The target is 3-dehydroquinate dehydratase from Lachnospiraceae.

Target sequence: MRKSIIIREMELGAGKPKTCVPITGKTEMEILKEAMLAKEGGADLVEWRVDHFVEVRNFNTVIRIAKSMREILENLPILFTFRTEGCDNAVTQEEYTAINEYVIRKEVVDMIDIELFMGDEVCQNLSRLAHKHNCVVVISNHDFDRTPNEQVIVERLCRMRELGADVPKIAVMPHNAEDVLTLLSATNQYANVHADGPLITMSMNDLGKISRVSGEIFGSALTFGSTVRSSAPGQMHLKDVEIMLDILHTRRER

Starting minibinder sequence: SDEEEIRRQLRALFREAVRLLRAMRQAKTFEDLDAVMAGVRRLRARLKRNFPGNIEAEAMLELLDYLDFKDREKRREFEEEAS

The two are predicted to dock like this:
């Protein structure tokens, strides 16, 4: 039996996969609007993609907005993500570490995303700091070009745990149905053989959509949906994701 | 500064939009809906008059458009319950 993690009132890793709405607003009011709509839409949590925020380098403004998001979201968890994988703008390790450390120390979010390829020291140091401040650690990796073989995916998920992840996360790019099967097989293998907590996996684009709704069976604990307009290829509207998760859950209970 | 005053005004108007959304969530009668939508109309007019073209005011107008949708949805539900 895989252990779940309780984050506020959300039990991640038990029952249906949890639904996360990414917040990608470029300005304060856009961010707060998206938070309100995510709550009204019934999301289980939000991911603040703070890399979209035009004032992300003003740390005090980031903190003020996080507090305003808390007021709007009430008890919904906030995953803080400064995404650099797949982005054109250069970010140094120092800049990446600085914003994440500041946010962790201020204790204004529930979860933090740390990119695996930032390196072992960054992952270990941020994980240690996050755990000191009761912040759940997601360590993530995104392959926008291909789907690695099953062994590589499983090894990366295990490595994320070794570096301090509470929740390892991987997203990969499929080019055919076999690539989607590879991601699902790796998910199942990790969940049954290696896991001592929840994980998050997905196969990208339209081809990989099945991986975004099948997690209860294969072991992925969280999926993403939008409330207004899809912010990524293969991302579905939150309502459609919830319908599919409900249908699959009812069938499984039989 | 003028920019700081504009931001302060926009934050105050956003709090009003949140209040209206919470009131819509709690609305149980047609009279409740009427009161919320009167507030929505006033706030929309202020945003359009005082902050034309402002990106952050546009975000609030989208929240008010969402409230237009919720109003129609709740009126339909209340009418079905009354029949």
């Amino acid at each position: 039996m895989r252990k779940s993690i309780i984050i506020r009132e959300m039990e991640l890793g038990a029952g249906k996969p949890k639904t996360c709405v990414p917040i990608t607003g470029k300005t304060e009011m856009e961010i707060l609007k998206e938070a309100m709509l995510a709550k009204e839409g019934g999301a289980d949590l939000v991911e603040w993609r703070v890399d979209h925020f035009v004032e992300v380098r003003n740390f005090n403004t980031v903190i003020r907005i996080a507090k305003s998001m808390r007021e709007i979201l009430e008890n919904l968890p906030i995953l803080f993500t400064f995404r650099t994988e797949g982005c054109d703008n250069a970010v140094t390790q120092e800049e990446y570490t600085a914003i994440n450390e500041y946010v962790i120390r201020k204790e204004v979010v529930d979860m933090i995303d740390i990119e695996l390829f930032m390196g072992d020291e960054v992952c270990q140091n941020l994980s240690r700091l996050a755990h000191k401040h009761n912040c759940v650690v997601v360590i993530s990796n995104h392959d926008f070009d291909r789907t690695p073989n099953e062994q590589v995916i499983v090894e990366r998920l295990c490595r994320m745990r070794e570096l301090g992840a509470d929740v390892p996360k991987i997203a990969v790019m499929p080019h055919n149905a076999e690539d989607v099967l590879t991601l699902l097989s790796a998910t199942n293998q990790y969940a049954n053989v290696h896991a001592d907590g929840p994980l998050i996996t997905m196969s990208m684009n339209d081809l990989g959509k099945i991986s975004r709704v099948s997690g209860e069976i294969f072991g992925s604990a969280l999926t993403f949906g939008s409330t207004v307009r899809s912010s990524a290829p293969g991302q579905m509207h939150l309502k459609d994701v919830e319908i599919m998760l409900d249908i699959l859950h009812t069938r499984r209970e039989r | 500064s003028d920019e700081e005053e504009i931001r302060r005004q926009l934050r105050a108007l956003f709090r009003e939009a949140v209040r209206l959304l919470r009131a819509m969530r709690q609305a149980k009668t047609f009279e409740d809906l009427d009161a919320v939508m009167a507030g929505v109309r006033r706030l929309r007019a202020r945003l359009k008059r005082n902050f034309p073209g402002n990106i952050e005011a546009e975000a609030m107008l989208e929240l008010l458009d969402y409230l237009d949708f919720k109003d129609r949805e709740k009126r339909r539900e209340f009418e079905e319950e009354a029949s």

All structures and binding changes described here are computed predictions, not measurements.

The first candidate carries F14I, in helix 1 of the binder, where the phenylalanine rests against the target's M29, L32 and I72. In the modelled complex, this is a strongly affinity-reducing mutation. No reliable bound arrangement emerges. Isoleucine is also hydrophobic, but it probably cannot fill the space that the broad aromatic ring occupies. The starting design remains the parent sequence, the best design so far, from which the next candidate is made.

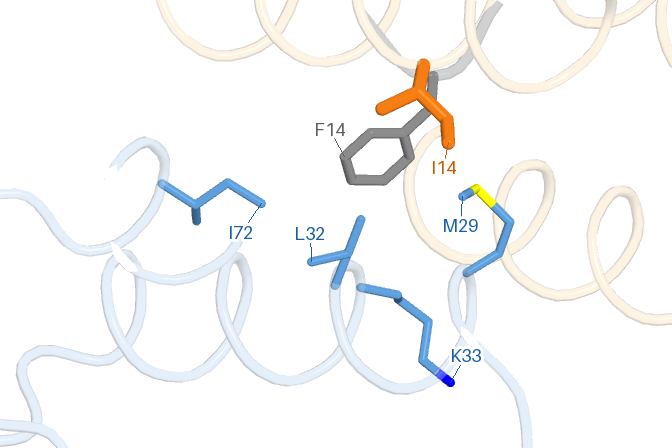
F14I laid onto the parent's pose near target M29, L32, K33 and I72, with the old side chain gray, the new one orange and target residues blue. These views use one predicted model apiece and draw its polar contacts as dashes; the discussion ignores those that don't recur across predictions.

Next is Y66E, in helix 3, where the tyrosine lies against target L37 and E40. Predicted binding strength is far lower than for the parent sequence, and the binder cannot be placed with confidence. Glutamate likely covers L37 poorly while bringing a negative charge up to E40.

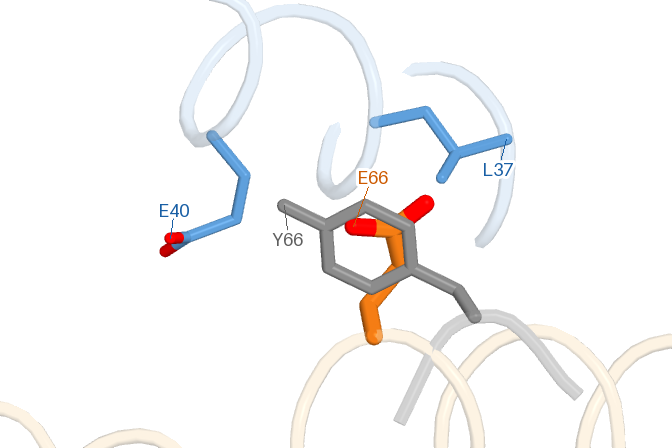
Y66E beside target L37 and E40.

E56Q alters a helix 3 glutamate that touches target T27 and M29, hydrogen-bonds to the M29 backbone and sits near the like-charged E28. With this mutation, computed binding appears greatly diminished. There is no dependable pose to inspect, but the carboxylate may be worth more as a hydrogen-bond acceptor than it costs in repulsion.

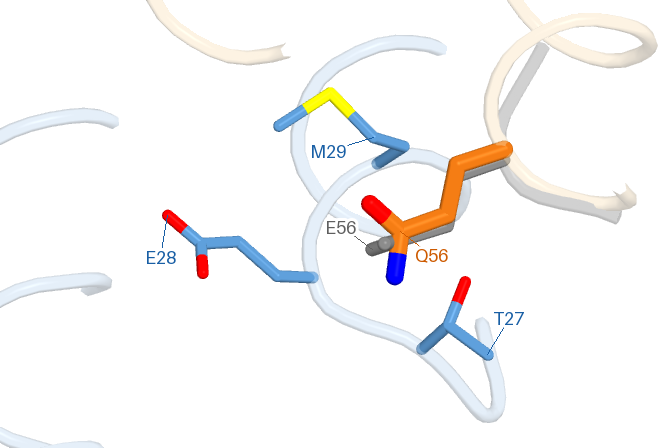
E56Q with target T27, E28 and M29.

L21A/E62Y changes both helices. Binder L21 contacts target M36 and E40, while binder E62 lies along target K33 and forms a salt bridge with it. The pair's predicted effect on binding is unfavorable. The binder shifts: A21 touches only E40, Y62 meets target H237, and the salt bridges from binder R7 and R11 to target E55 and E28 disappear. Lost packing and lost charge pairing could both contribute, so neither mutation can be singled out.

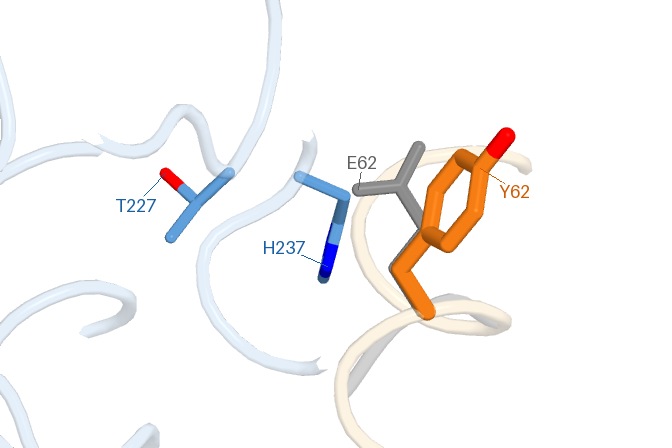
E62Y near target T227 and H237, with the parent laid onto the new pose.

R7L replaces the helix 1 arginine that pairs with target E55. Introducing it raises the binder's predicted affinity. L7 makes no lasting contact with the target, but binder E56 gains a hydrogen bond to target T27 and is no longer close to E28, while binder L63 loses contact with target K33. The benefit may therefore be indirect, through better seating of E56. R7L joins the parent sequence.

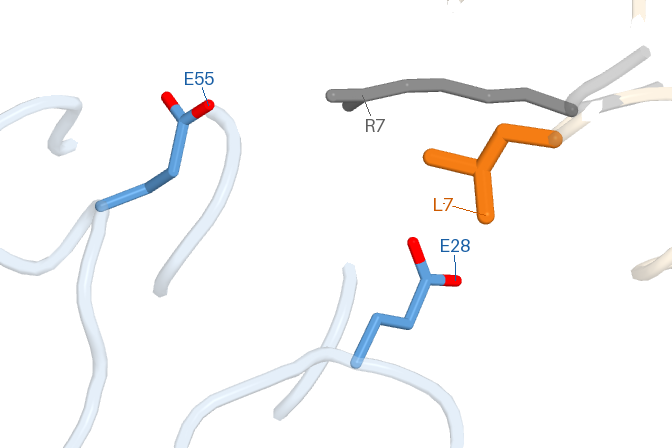
R7L with target E28 and E55.

L7N/A59V changes that leucine, which has no steady partner, and a helix 3 alanine that sits against target M29 and E30. For the modelled complex, the combination is sharply affinity-reducing, and no trustworthy pose is found. Valine may crowd a close approach, and asparagine is a poorer helix former than leucine, but their effects cannot be separated.

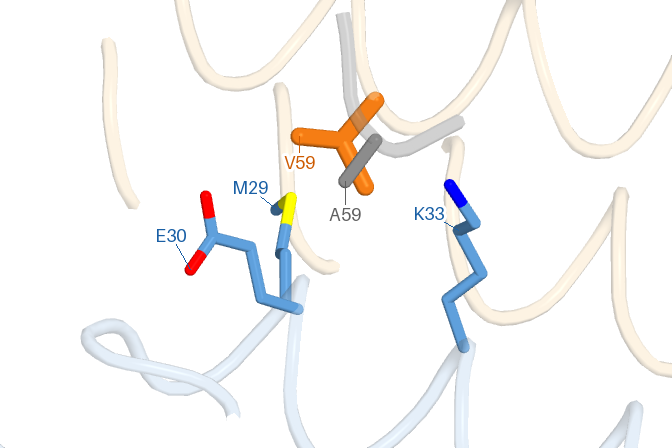
A59V with target M29, E30 and K33.

F14I is now made in the parent carrying R7L, where the ring contacts target M29, L32, M36 and I72. Binding strength seems far lower than the parent's in the prediction. I14 reaches only target E28 and M29. Binder M60 picks up M29, but binder V18 loses M36. This supports the inference that the ring spans a hydrophobic patch too wide for isoleucine.

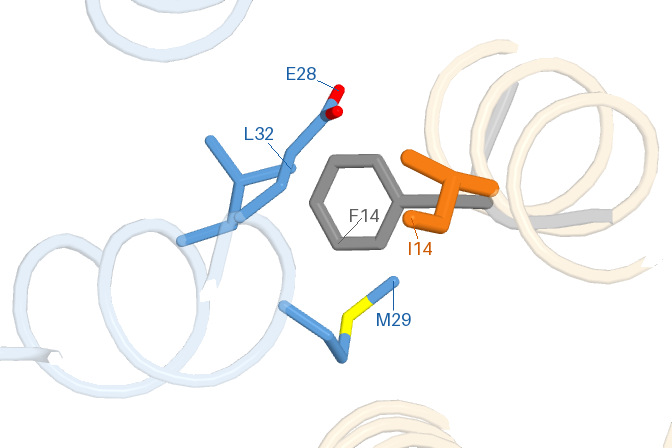
F14I near target E28, M29 and L32, with the parent laid onto the new pose.

E56R/Y66D alters two helix 3 residues: E56, which hydrogen-bonds to target T27 and the M29 backbone, and Y66, which covers target L37 and E40. With both mutations present, modelled binding appears severely weakened, and the binder's placement is uncertain. Arginine cannot accept hydrogen bonds as glutamate does, and aspartate may repel E40, so either could be responsible.

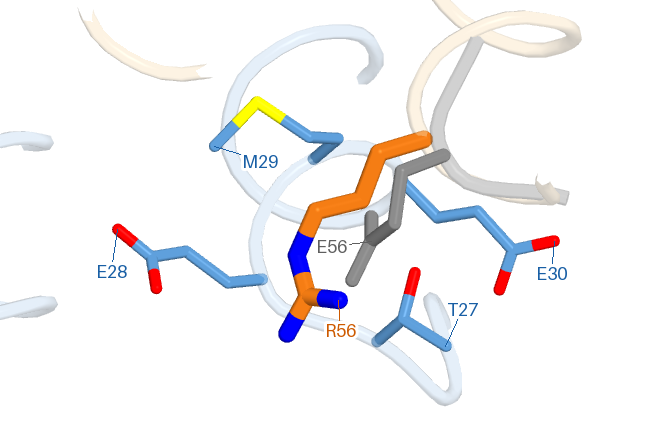
E56R laid onto the parent's pose beside target T27, E28, M29 and E30.

The next candidate has Y66D alone, replacing the ring that meets target L37 and E40. Its computed effect on binding is highly unfavorable, again without a credible pose. Y66D is thus enough for a large loss. As with glutamate, a small acidic group probably makes a poor substitute for an aromatic surface here.

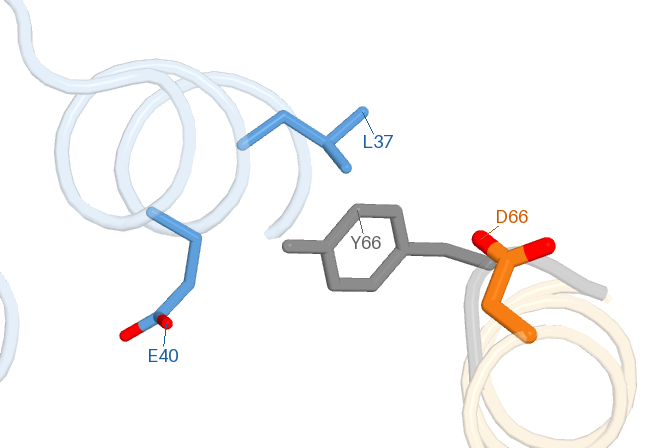
Y66D beside target L37 and E40.

R22K exchanges a helix 1 arginine that only grazes target E71. Introducing lysine keeps predicted affinity about where it was. K22 has no persistent target contact, and binder L63 regains target K33. A marginal contact apparently costs little to lose. The parent sequence keeps R22.

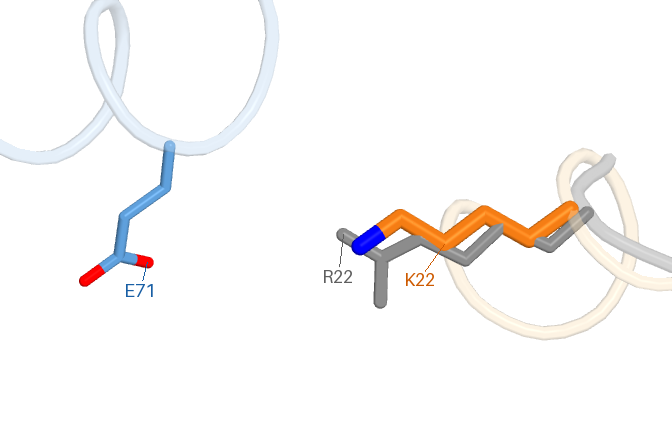
R22K near target E71.

R11K makes the same exchange at a helix 1 arginine that lies against target E28, forms a salt bridge with it and sits near target R64. In the predicted complex, this change is strongly affinity-reducing. K11 touches target M29 and stays near R64, but the salt bridge is gone. Binder L10, I55 and L63 gain contacts, while F14 loses target I72 and A59 loses M29. Arginine's reach and forked end probably matter, since conserving the charge is not enough.

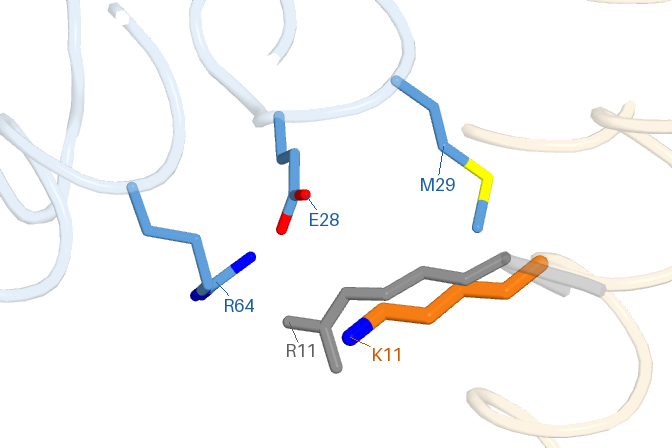
R11K with target E28, M29 and R64.

L21K replaces the helix 1 leucine that rests on target M36 and E40. Modelled binding is much weaker than for the parent sequence, with no well-defined pose. Lysine could in principle pair with E40, but partly burying its charge beside M36 likely costs more than that would return.

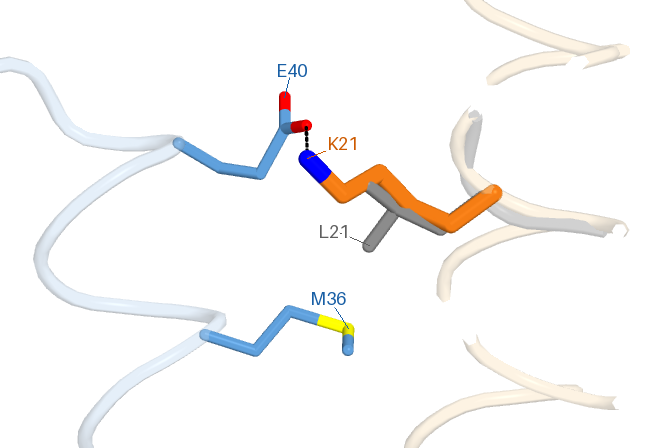
L21K beside target M36 and E40.

E62R changes the helix 3 glutamate that pairs with target K33. In its presence, predicted binding appears greatly reduced. The complex cannot be modelled confidently, but a likely reason is that attraction to K33 becomes repulsion.

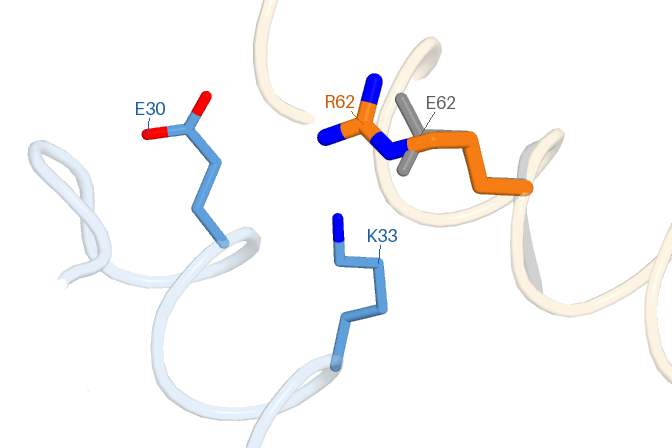
E62R laid onto the parent's pose near target E30 and K33.

M60I alters a helix 3 methionine with no regular target contact. The modelled effect on binding is favorable. I60 settles against target M29, and binder F14 adds a contact with target K33, although binder R11 no longer packs against E28. The compact, less flexible isoleucine may complete the hydrophobic surroundings of M29. M60I is carried forward with R7L.

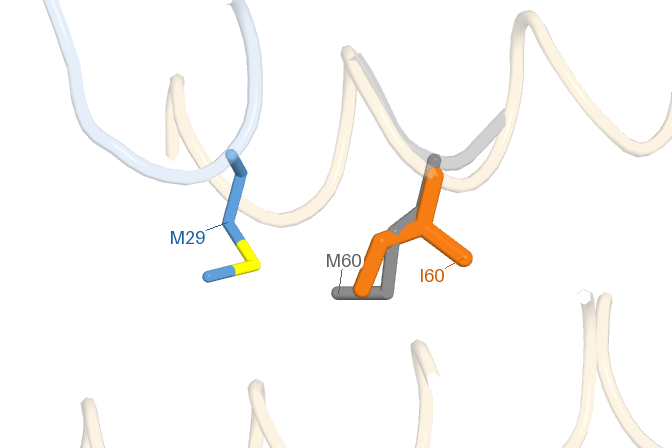
M60I beside target M29.

E56R is now made alone, at the glutamate that touches and hydrogen-bonds to target T27 and M29. Introducing it lowers computed affinity. R56 still contacts M29, as binder R11 now does, but both hydrogen bonds are lost. Together with E56Q, this suggests that the site prefers a carboxylate acceptor. The contacts do not explain why glutamine, in an earlier parent, gives the larger loss.

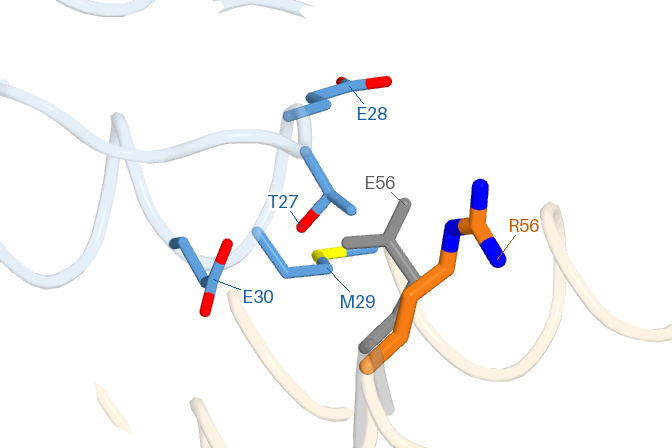
E56R with target T27, E28, M29 and E30.

Y66K puts lysine in place of the tyrosine lying over target L37 and E40. For the complex as modelled, the mutation is heavily affinity-reducing. K66 keeps L37 but makes no salt bridge with E40. Since both signs of charge fare badly here, the missing ring is a likelier common cause than repulsion.

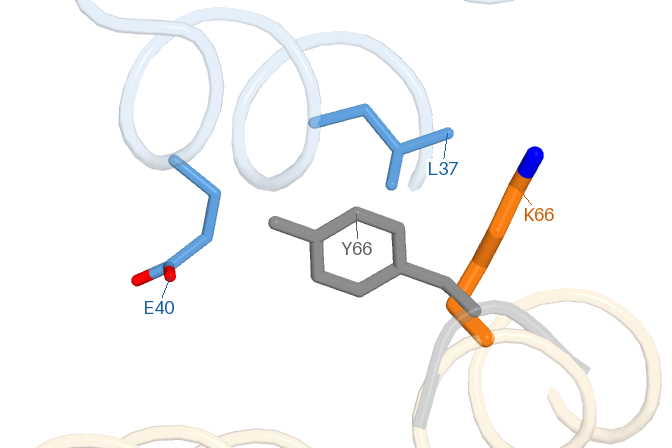
Y66K beside target L37 and E40.

A12P/L21V changes two helix 1 residues. A12 has no stable target contact, and L21 touches target M36 and E40. Predicted binding strength is higher than for the parent sequence. V21 keeps both partners, P12 gains none, and binder L7 now reaches target M29. Valine seems to retain enough hydrophobic bulk, and proline, which usually bends or destabilizes a helix, might reposition L7. Neither can be credited alone, and both enter the parent sequence.

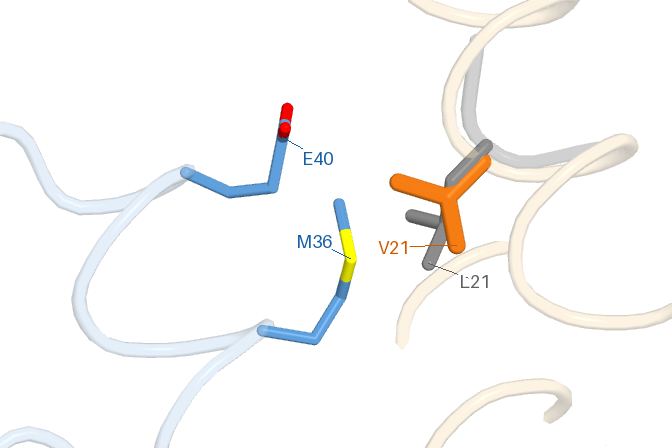
L21V beside target M36 and E40.

E62W replaces the helix 3 glutamate that lies along target K33 and pairs with its charge. With tryptophan present, modelled binding appears diminished. W62 touches both K33 and target L37, but the extra packing apparently does not repay the lost salt bridge. The parent sequence keeps E62.

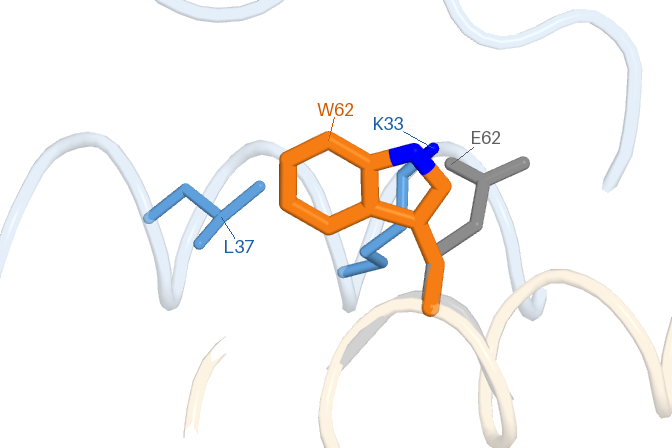
E62W with target K33 and L37.

The best design overall is R7L/A12P/L21V/M60I. It is predicted to bind far better than the starting design, and its interface is modelled with confidence.

Final sequence: SDEEEILRQLRPLFREAVRLVRAMRQAKTFEDLDAVMAGVRRLRARLKRNFPGNIEAEAILELLDYLDFKDREKRREFEEEAS

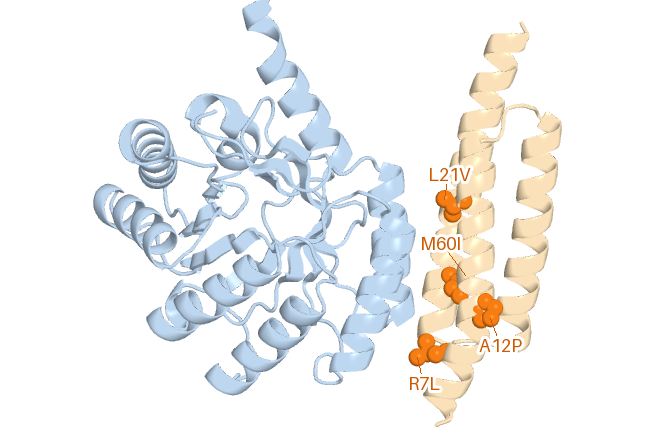
The whole final complex, with the target pale blue, the binder pale orange and side chains that differ from the start as orange spheres.

Against this target, the predictions favor a hydrophobic face on helices 1 and 3 that covers target M29, L32, M36, L37 and I72. Aromatic rings suit binder positions 14 and 66. Aliphatic side chains fill in around them: L7, A59 and I60 at target M29, and V18, V21 and L63 at target M36.

Around that face, they favor specific polar partners: binder E56 for target T27 and the M29 backbone, R11 for target E28, and E62 for target K33. Binder R25 also pairs with target E40, though it is untested. Binder R22 ends up contacting target E71 and E74, but lysine is tolerated there in an earlier parent.

The predictions argue against trading F14 for isoleucine, putting charged residues at position 66 or lysine at 21, replacing the glutamates at 56 and 62, and treating lysine as equivalent to arginine at 11.